Client: How does a binder grip a site where small and greasy side chains lie along helices, with polar and charged groups around them? It has to cover the nonpolar surface without leaving those groups short of partners. My target is an Hpt domain-containing protein from Idiomarina, and I have a 94-residue minibinder.

Target sequence: MNEMTDCLMNFQRGLRHCDGQVNIYQAVLKAFCEQYANRLCQHHSIASDGLYQELHALKGLSATIGAQSLSELTESAFKNWTSMSDDSRIKALDSIQFELSKVLDEIKEYLTQNN

Starting binder: GGKIVRMPQEIRSVKDGIIRDNEAEIVAKVEGFDLFSNIVRVAKKYNLPGQVILQLYNKINFAHDTNEESLEFEVEIDGVKVKAEAEIVPEDQQ

Computed backbone of the complex, before any changes:
């Protein structure tokens, strides 16, 4: 159960988005991990325009690298952001951050195995 | 500044390549990955690092989603800041 239910990354799909270029895909994955090394709301208030733009970026990047579930989760928050209460925003960010952290762990393992 | 005073011509033409592909791909760009595939093709041709690939995707995709017709931004290639421009033109009328 734990081994099978925690696969958030579709590396074959992400690699296909990179035209099968493993070196480019790995470079993109490394850049993704560097970009999200800190928590999403570390530098922004819950109401800031910067956080709105970071959600848009995460939505697009997640889909690109093969993290479709994270992308859909982030898109839901992004599309509803302006109409959400502060409590709903906090809950959405917590859910996104939890899943993002798991995605990052899967990517780091992938990069280690493919060194 | 420095040794690289001018962006190489291939780097300068990223705008033209993206615009032409984006004219065909902007209609399909809402589908997610046609823009990224074009950026990867450009990145392979010009040996762009992963951070540049991500910056190009994010900036062009955000400009398209906010209905901007053009975008001017900076990217960093091998430690050198380079100005880049993208013109987002739908070509659904060809």
């Amino acid at each position: 159960m734990n081994e099978m239910t925690d696969c958030l990354m579709n590396f074959q799909r992400g690699l296909r988005h990179c035209d099968g270029q493993v070196n480019i895909y790995q470079a993109v994955l490394k850049a993704f991990c560097e970009q999200y090394a800190n928590r999403l709301c570390q530098h922004h208030s819950i109401a800031s325009d910067g956080l709105y733009q970071e959600l848009h970026a995460l939505k697009g990047l997640s889909a690109t690298i093969g993290a479709q579930s994270l992308s859909e989760l982030t898109e839901s928050a992004f599309k509803n952001w302006t109409s959400m209460s502060d409590d709903s925003r906090i809950k959405a960010l917590d859910s996104i951050q939890f899943e993002l952290s798991k995605v990052l762990d899967e990517i780091k393992e992938y990069l280690t195995q493919n060194n | 500044g420095g040794k690289i005073v001018r962006m190489p011509q291939e780097i300068r033409s990223v705008k033209d390549g993206i615009i032409r592909d984006n004219e065909a791909e902007i209609v399909a760009k809402v589908e997610g990955f046609d823009l990224f595939s074009n950026i990867v093709r450009v990145a392979k041709k010009y040996n762009l690092p992963g951070q540049v690939i991500l910056q190009l995707y994010n900036k062009i995709n955000f400009a398209h989603d906010t209905n901007e017709e053009s975008l001017e931004f900076e990217v960093e290639i091998d430690g050198v800041k380079v100005k880049a421009e993208a013109e987002i033109v739908p070509e659904d009328q060809q």

Consultant: The binder meets it with two helices and a loop. Its first helix lays F36 and V40 around target C18, while its second runs from target V28 and A31 across to H56. All structures and outcomes here are computed, not measured, and may be mistaken.

Client: The first trial changes the binder's F to L at position 33 and G to V at position 50. F33, in the loop, rests on target H17, A63 and T64, while G50, in the second helix, grazes target A27, V28 and A31. What is the pair likely to do to binding?

Consultant: Likely diminish it, so the start remains the current lead. L33 keeps only target H17, V50 presses on target A27 and V28, and binder Q51 and I53 lose contacts with target E34 and V28. Valine may wedge the helices apart, though the changes are not separated here.

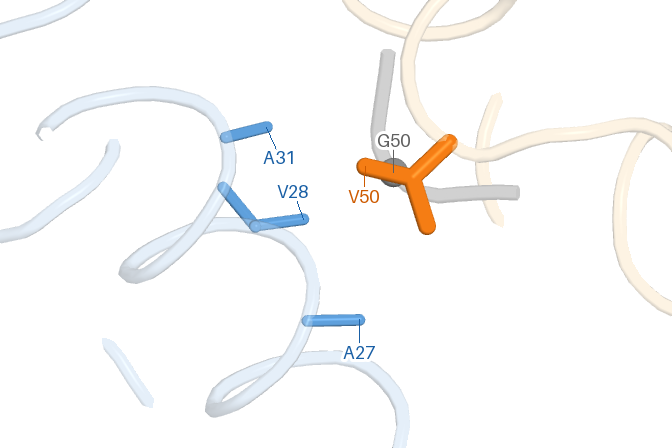
G to V at position 50 beside target A27, V28 and A31, with the old side chain gray, the new orange and target residues blue. Each close-up shows one of several predicted models, with close polar atoms joined by dashes; the text follows the consensus of the predictions, so the two can differ.

Client: Take F to H at position 33, replacing the ring on target H17, A63 and T64. Frankly, is that bad news for binding?

Consultant: No, the prediction is neutral. H33 makes no lasting target contact, which suggests the phenylalanine's packing is dispensable.

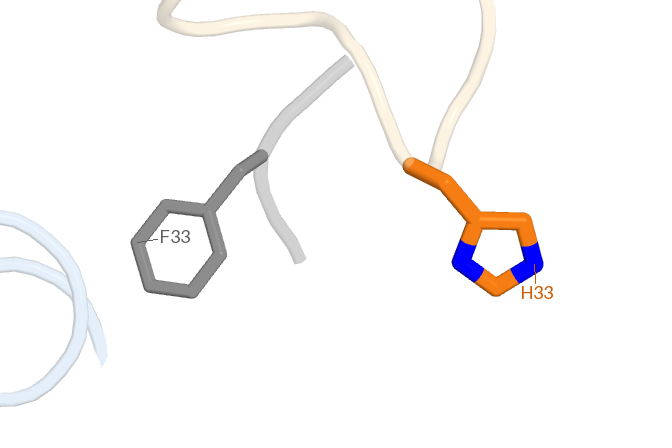
F to H at position 33, with the old binder overlaid on the new pose and no target residue near enough to draw.

Client: Binder V14, in the first strand, has no stable contact with the target. Is the variant with V to K at position 14 predicted to bind less well than the current lead?

Consultant: No, probably about as well. Lysine also stays off the target, so its charge presumably finds no partner there.

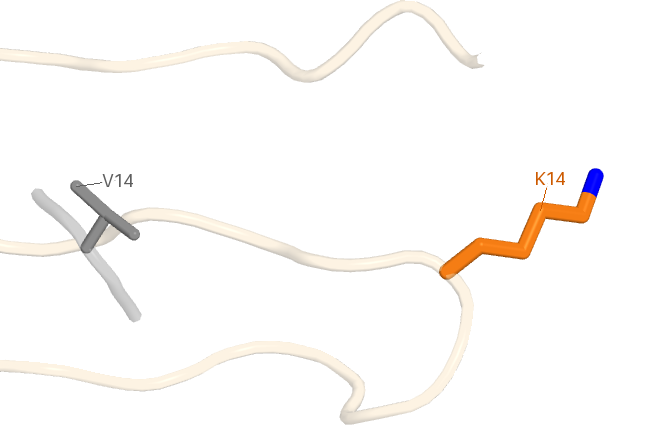
V to K at position 14, with the old binder overlaid on the new pose and no target residue in range.

Client: In the second helix, Y57 lies against target G60 and L61, and D65 hydrogen-bonds to target H56. Is Y to H at position 57, with D to K at position 65, harmful or helpful to the complex?

Consultant: Neither; it is predicted to be roughly neutral. H57 keeps those neighbours and adds a hydrogen bond to target T64, while K65 lets go of the target. A gain may offset a loss, or neither may matter much.

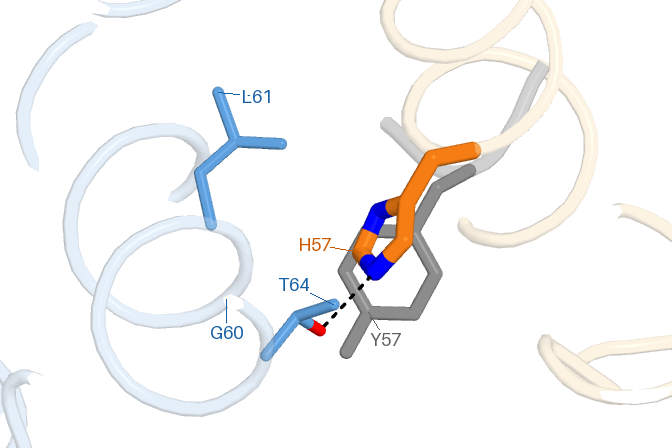
Y to H at position 57, beside target G60, L61 and T64.

Client: How would binding shift with F to Y at position 33 and E to D at position 76? F33 touches target H17, A63 and T64; E76, in the third strand, is off the interface.

Consultant: It would probably not shift. Neither new residue holds a target contact, again suggesting that the loop ring contributes little.

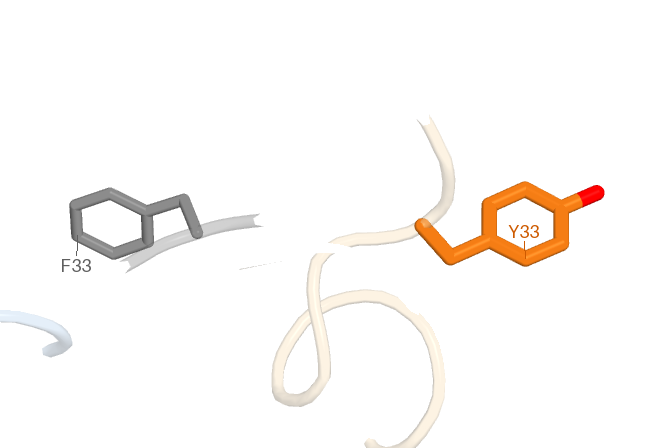
F to Y at position 33, with the old binder overlaid on the new pose and no target residue close by.

Client: F to A at position 33 removes the ring from target H17, A63 and T64 altogether. Is its expected binding weaker than the current lead's, or stronger?

Consultant: Probably neither. A33 only brushes target H17, so bulk seems unnecessary here. That points suspicion at the valine in the first trial.

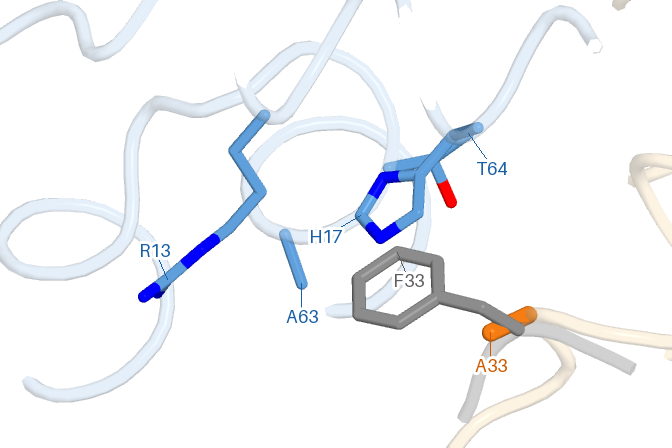
F to A at position 33, with target R13, H17, A63 and T64.

Client: What is G to L at position 50 likely to do alone? The glycine just skims target A27, V28 and A31.

Consultant: Likely diminish binding greatly. No reliable bound arrangement emerges, so there are no new contacts to trust. I infer that the helices approach too closely here to admit a leucine.

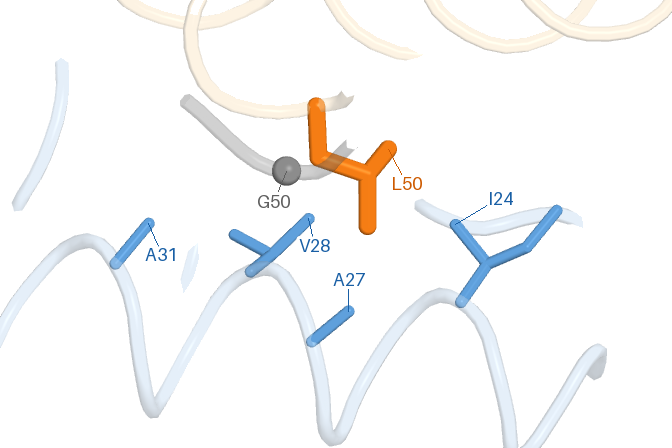
G to L at position 50, with target I24, A27, V28 and A31.

Client: F62, in the second helix, leans on target Q53 and H56. Is F to W at position 62 bad news?

Consultant: No, good news: predicted binding rises, and this becomes the current lead. W62 meets the same residues, and its broader ring may cover them more fully.

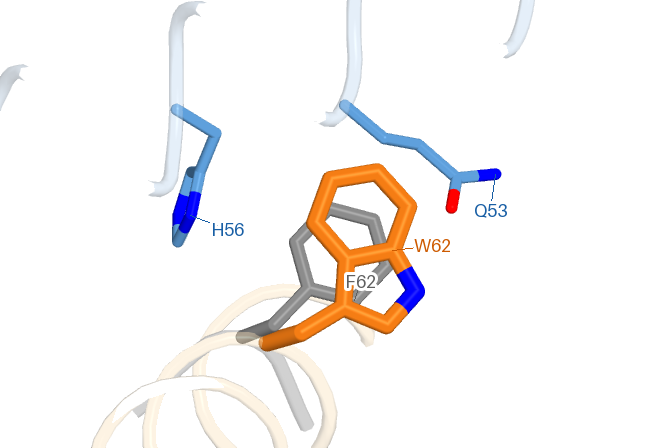
F to W at position 62, beside target Q53 and H56.

Client: With W62 kept, next come S to R at position 37, in the first helix, and N to K at position 61, in the second. S37 grazes target H17, and N61 target H56. Is this variant expected to bind less well?

Consultant: No, it is predicted to bind better, and both changes carry forward. R37 lies against target D19, while K61 only brushes target H56. Binder R41 gains a salt bridge to target D19 and binder K44 a hydrogen bond to target Q21, though binder N58 leaves target L61. Positive charge plausibly suits that acidic loop, but this trial cannot divide the credit.

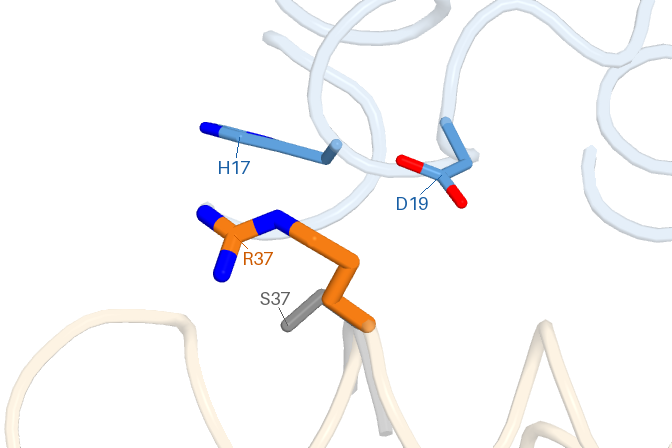
S to R at position 37, beside target H17 and D19.

Client: In the starting design, Q51 of the second helix touches target A31 and hydrogen-bonds to target E34. Is Q to N at position 51 harmful or helpful to the current lead?

Consultant: Neither, by the prediction. The shorter amide hardly reaches target A31 and makes no bond to E34, so that bond seems unnecessary.

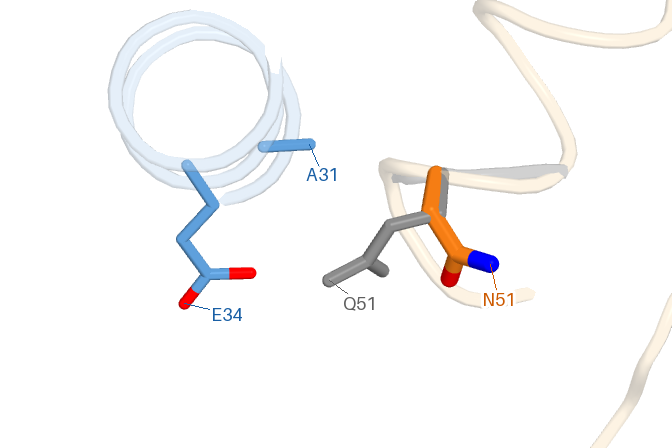
Q to N at position 51, with target A31 and E34.

Client: How would binding shift with Q to V at position 51, removing the amide near target A31 and E34?

Consultant: It would probably hold steady. Valine makes only glancing contact with target A31, and the position seems to tolerate either polarity.

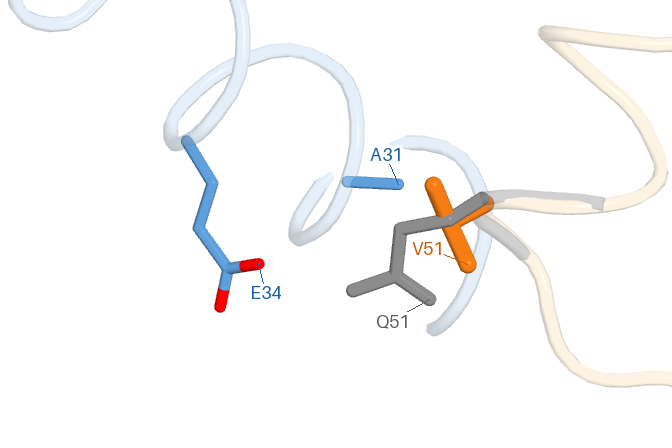
Q to V at position 51, with target A31 and E34.

Client: Binder K61 only brushes target H56. With K to T at position 61, is predicted binding weaker or stronger?

Consultant: Most likely about equal. Threonine brushes the same histidine, so a positive charge does not appear essential here.

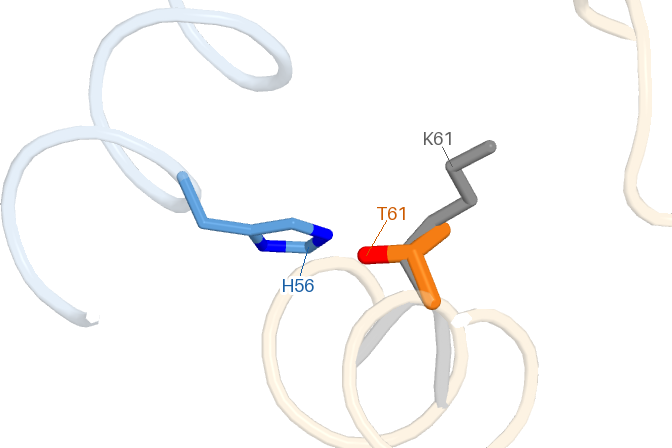
K to T at position 61, beside target H56.

Client: What are R to Q at position 37 and G to D at position 50 likely to do? R37 rests on target D19, and G50 skims target A27, V28 and A31.

Consultant: Likely diminish binding sharply. Q37 only grazes target R16, H17 and D19, while D50 presses on target A27. Binder R41 loses its salt bridge, and binder V40 and Y57 slip off target C18 and T64. Crowding a carboxylate against a nonpolar surface could explain it, as could loosening the hold on the acidic loop.

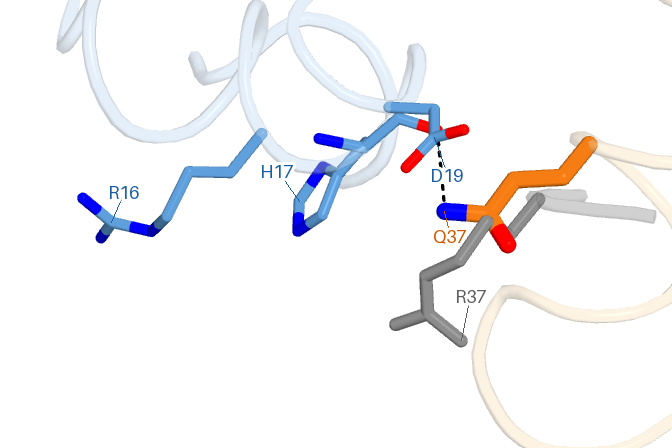
R to Q at position 37, with target R16, H17 and D19.

Client: I77, in the binder's third strand, has no lasting target contact. Is I to L at position 77 bad news?

Consultant: No, the expected effect is neutral. Leucine also stays off the target and, being the same size, probably fills a similar space.

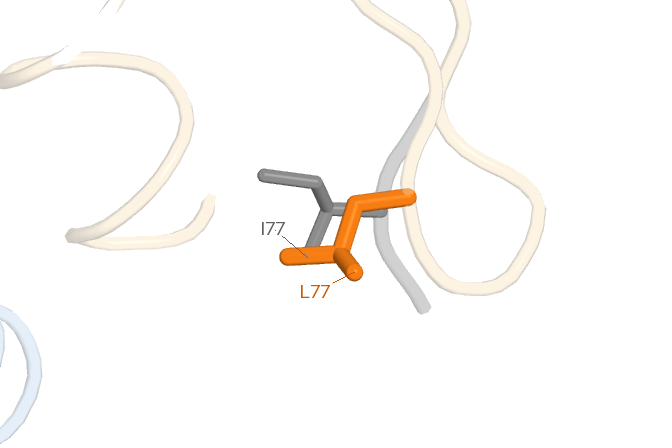
I to L at position 77, with no target residue near enough to draw.

Client: Is the variant with F to Y at position 33, now alone, predicted to bind less well than the current lead? F33 still sits on target H17, A63 and T64.

Consultant: No, about as well in the prediction. Y33 keeps those contacts and binder R37 gains a salt bridge to target D19, without evident benefit. The added hydroxyl seems simply tolerated, and F33 stays.

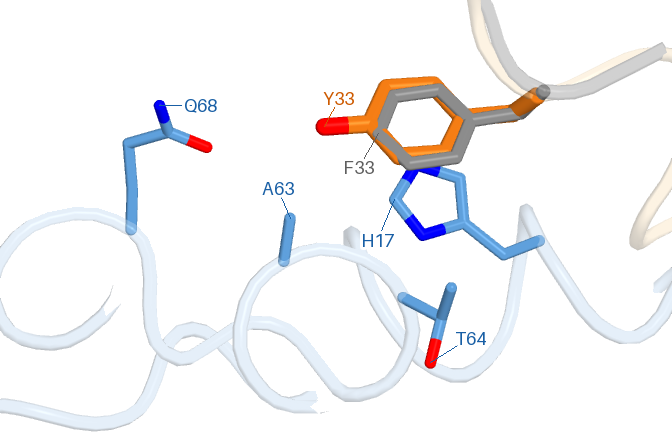
F to Y at position 33, with target H17, A63, T64 and Q68.

Client: L54, in the second helix, nestles among target V28, A31, F32 and L61, while K61 grazes target H56. Is L to I at position 54, with K to P at position 61, harmful or helpful?

Consultant: Predicted to be very harmful. I54 loses target V28, P61 has no stable contact, and binder F33 lifts away, although binder Q55 gains a hydrogen bond to target Q35. Proline lacks the backbone hydrogen a helix needs, and isoleucine branches closer to the backbone than leucine, so either could disturb the fit.

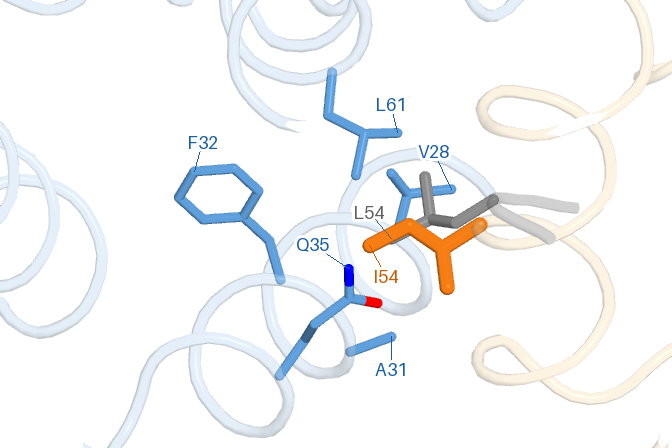
L to I at position 54, among target V28, A31, F32, Q35 and L61.

Client: How would binding shift with I to A at position 77, trimming that strand residue away from the interface?

Consultant: It would probably strengthen a great deal, and this becomes the current lead. The contacts do not explain it: A77 stays off the target, and binder K44 even loses its hydrogen bond to target Q21. An adjustment in the binder's own packing is only a guess.

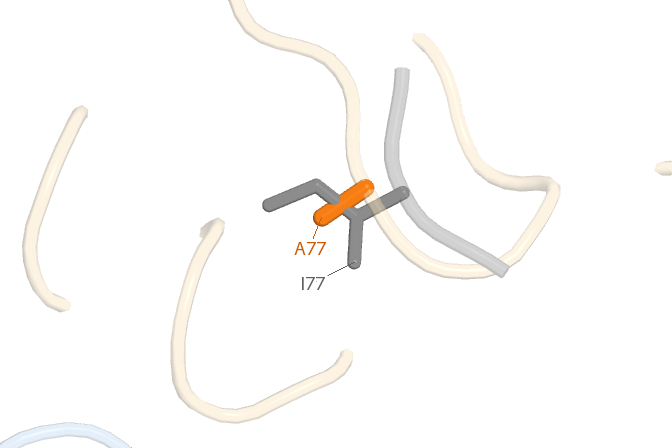
I to A at position 77, with no target residue in range.

Client: With A77 kept, would K to N at position 61 make the expected binding weaker or stronger? It replaces the lysine skimming target H56 with the starting residue.

Consultant: Much weaker, most likely, so K61 stays. Yet N61 settles against target H56, and binder Y57 and N58 gain contact with target L61, so the contacts offer no explanation. Since threonine is tolerated in an earlier lead, lost charge alone is unconvincing; asparagine may suit this stretch of helix poorly.

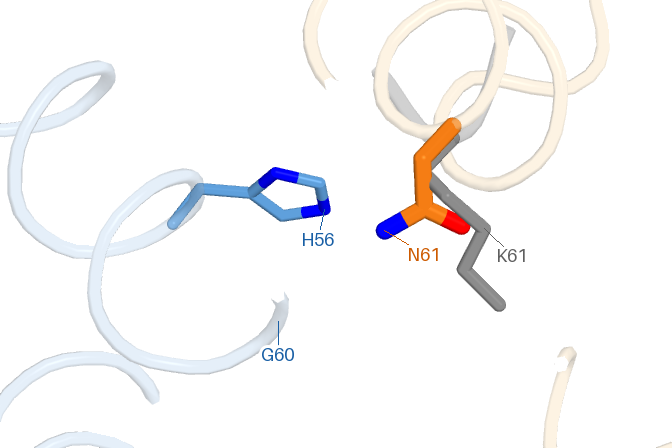
K to N at position 61, with target H56 and G60.

Client: Which design comes out best overall?

Consultant: The one carrying R37, K61, W62 and A77. It is predicted to bind far better than the start, with a confidently modelled interface.

Its sequence: GGKIVRMPQEIRSVKDGIIRDNEAEIVAKVEGFDLFRNIVRVAKKYNLPGQVILQLYNKIKWAHDTNEESLEFEVEADGVKVKAEAEIVPEDQQ

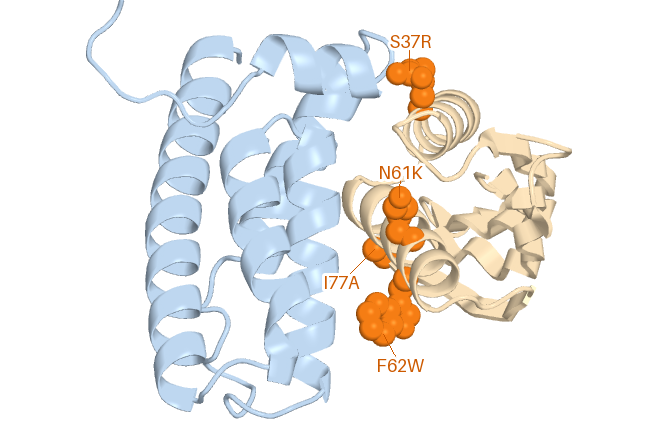
The whole final complex, with the target pale blue, the binder pale orange and side chains that differ from the start as orange spheres.

Client: So what does this target want from a binder?

Consultant: The predictions favor a nonpolar centre with polar partners around it. Binder F36, V40, I53 and L54 cover the patch around target C18, I24, V28, F32 and L61, though no trial tests any of them alone. At one edge, they favor tryptophan at binder position 62 against target Q53 and H56. At the other, the best design sets binder R37 and R41 by target D19. Away from the interface, alanine is favored at binder position 77, while positions 33 and 51 are forgiving.

They also favor keeping glycine at binder position 50, where every variant with a side chain fares worse, and lysine or threonine at 61. Avoid bulk at 50 and asparagine at 61, and be wary of proline in that helix.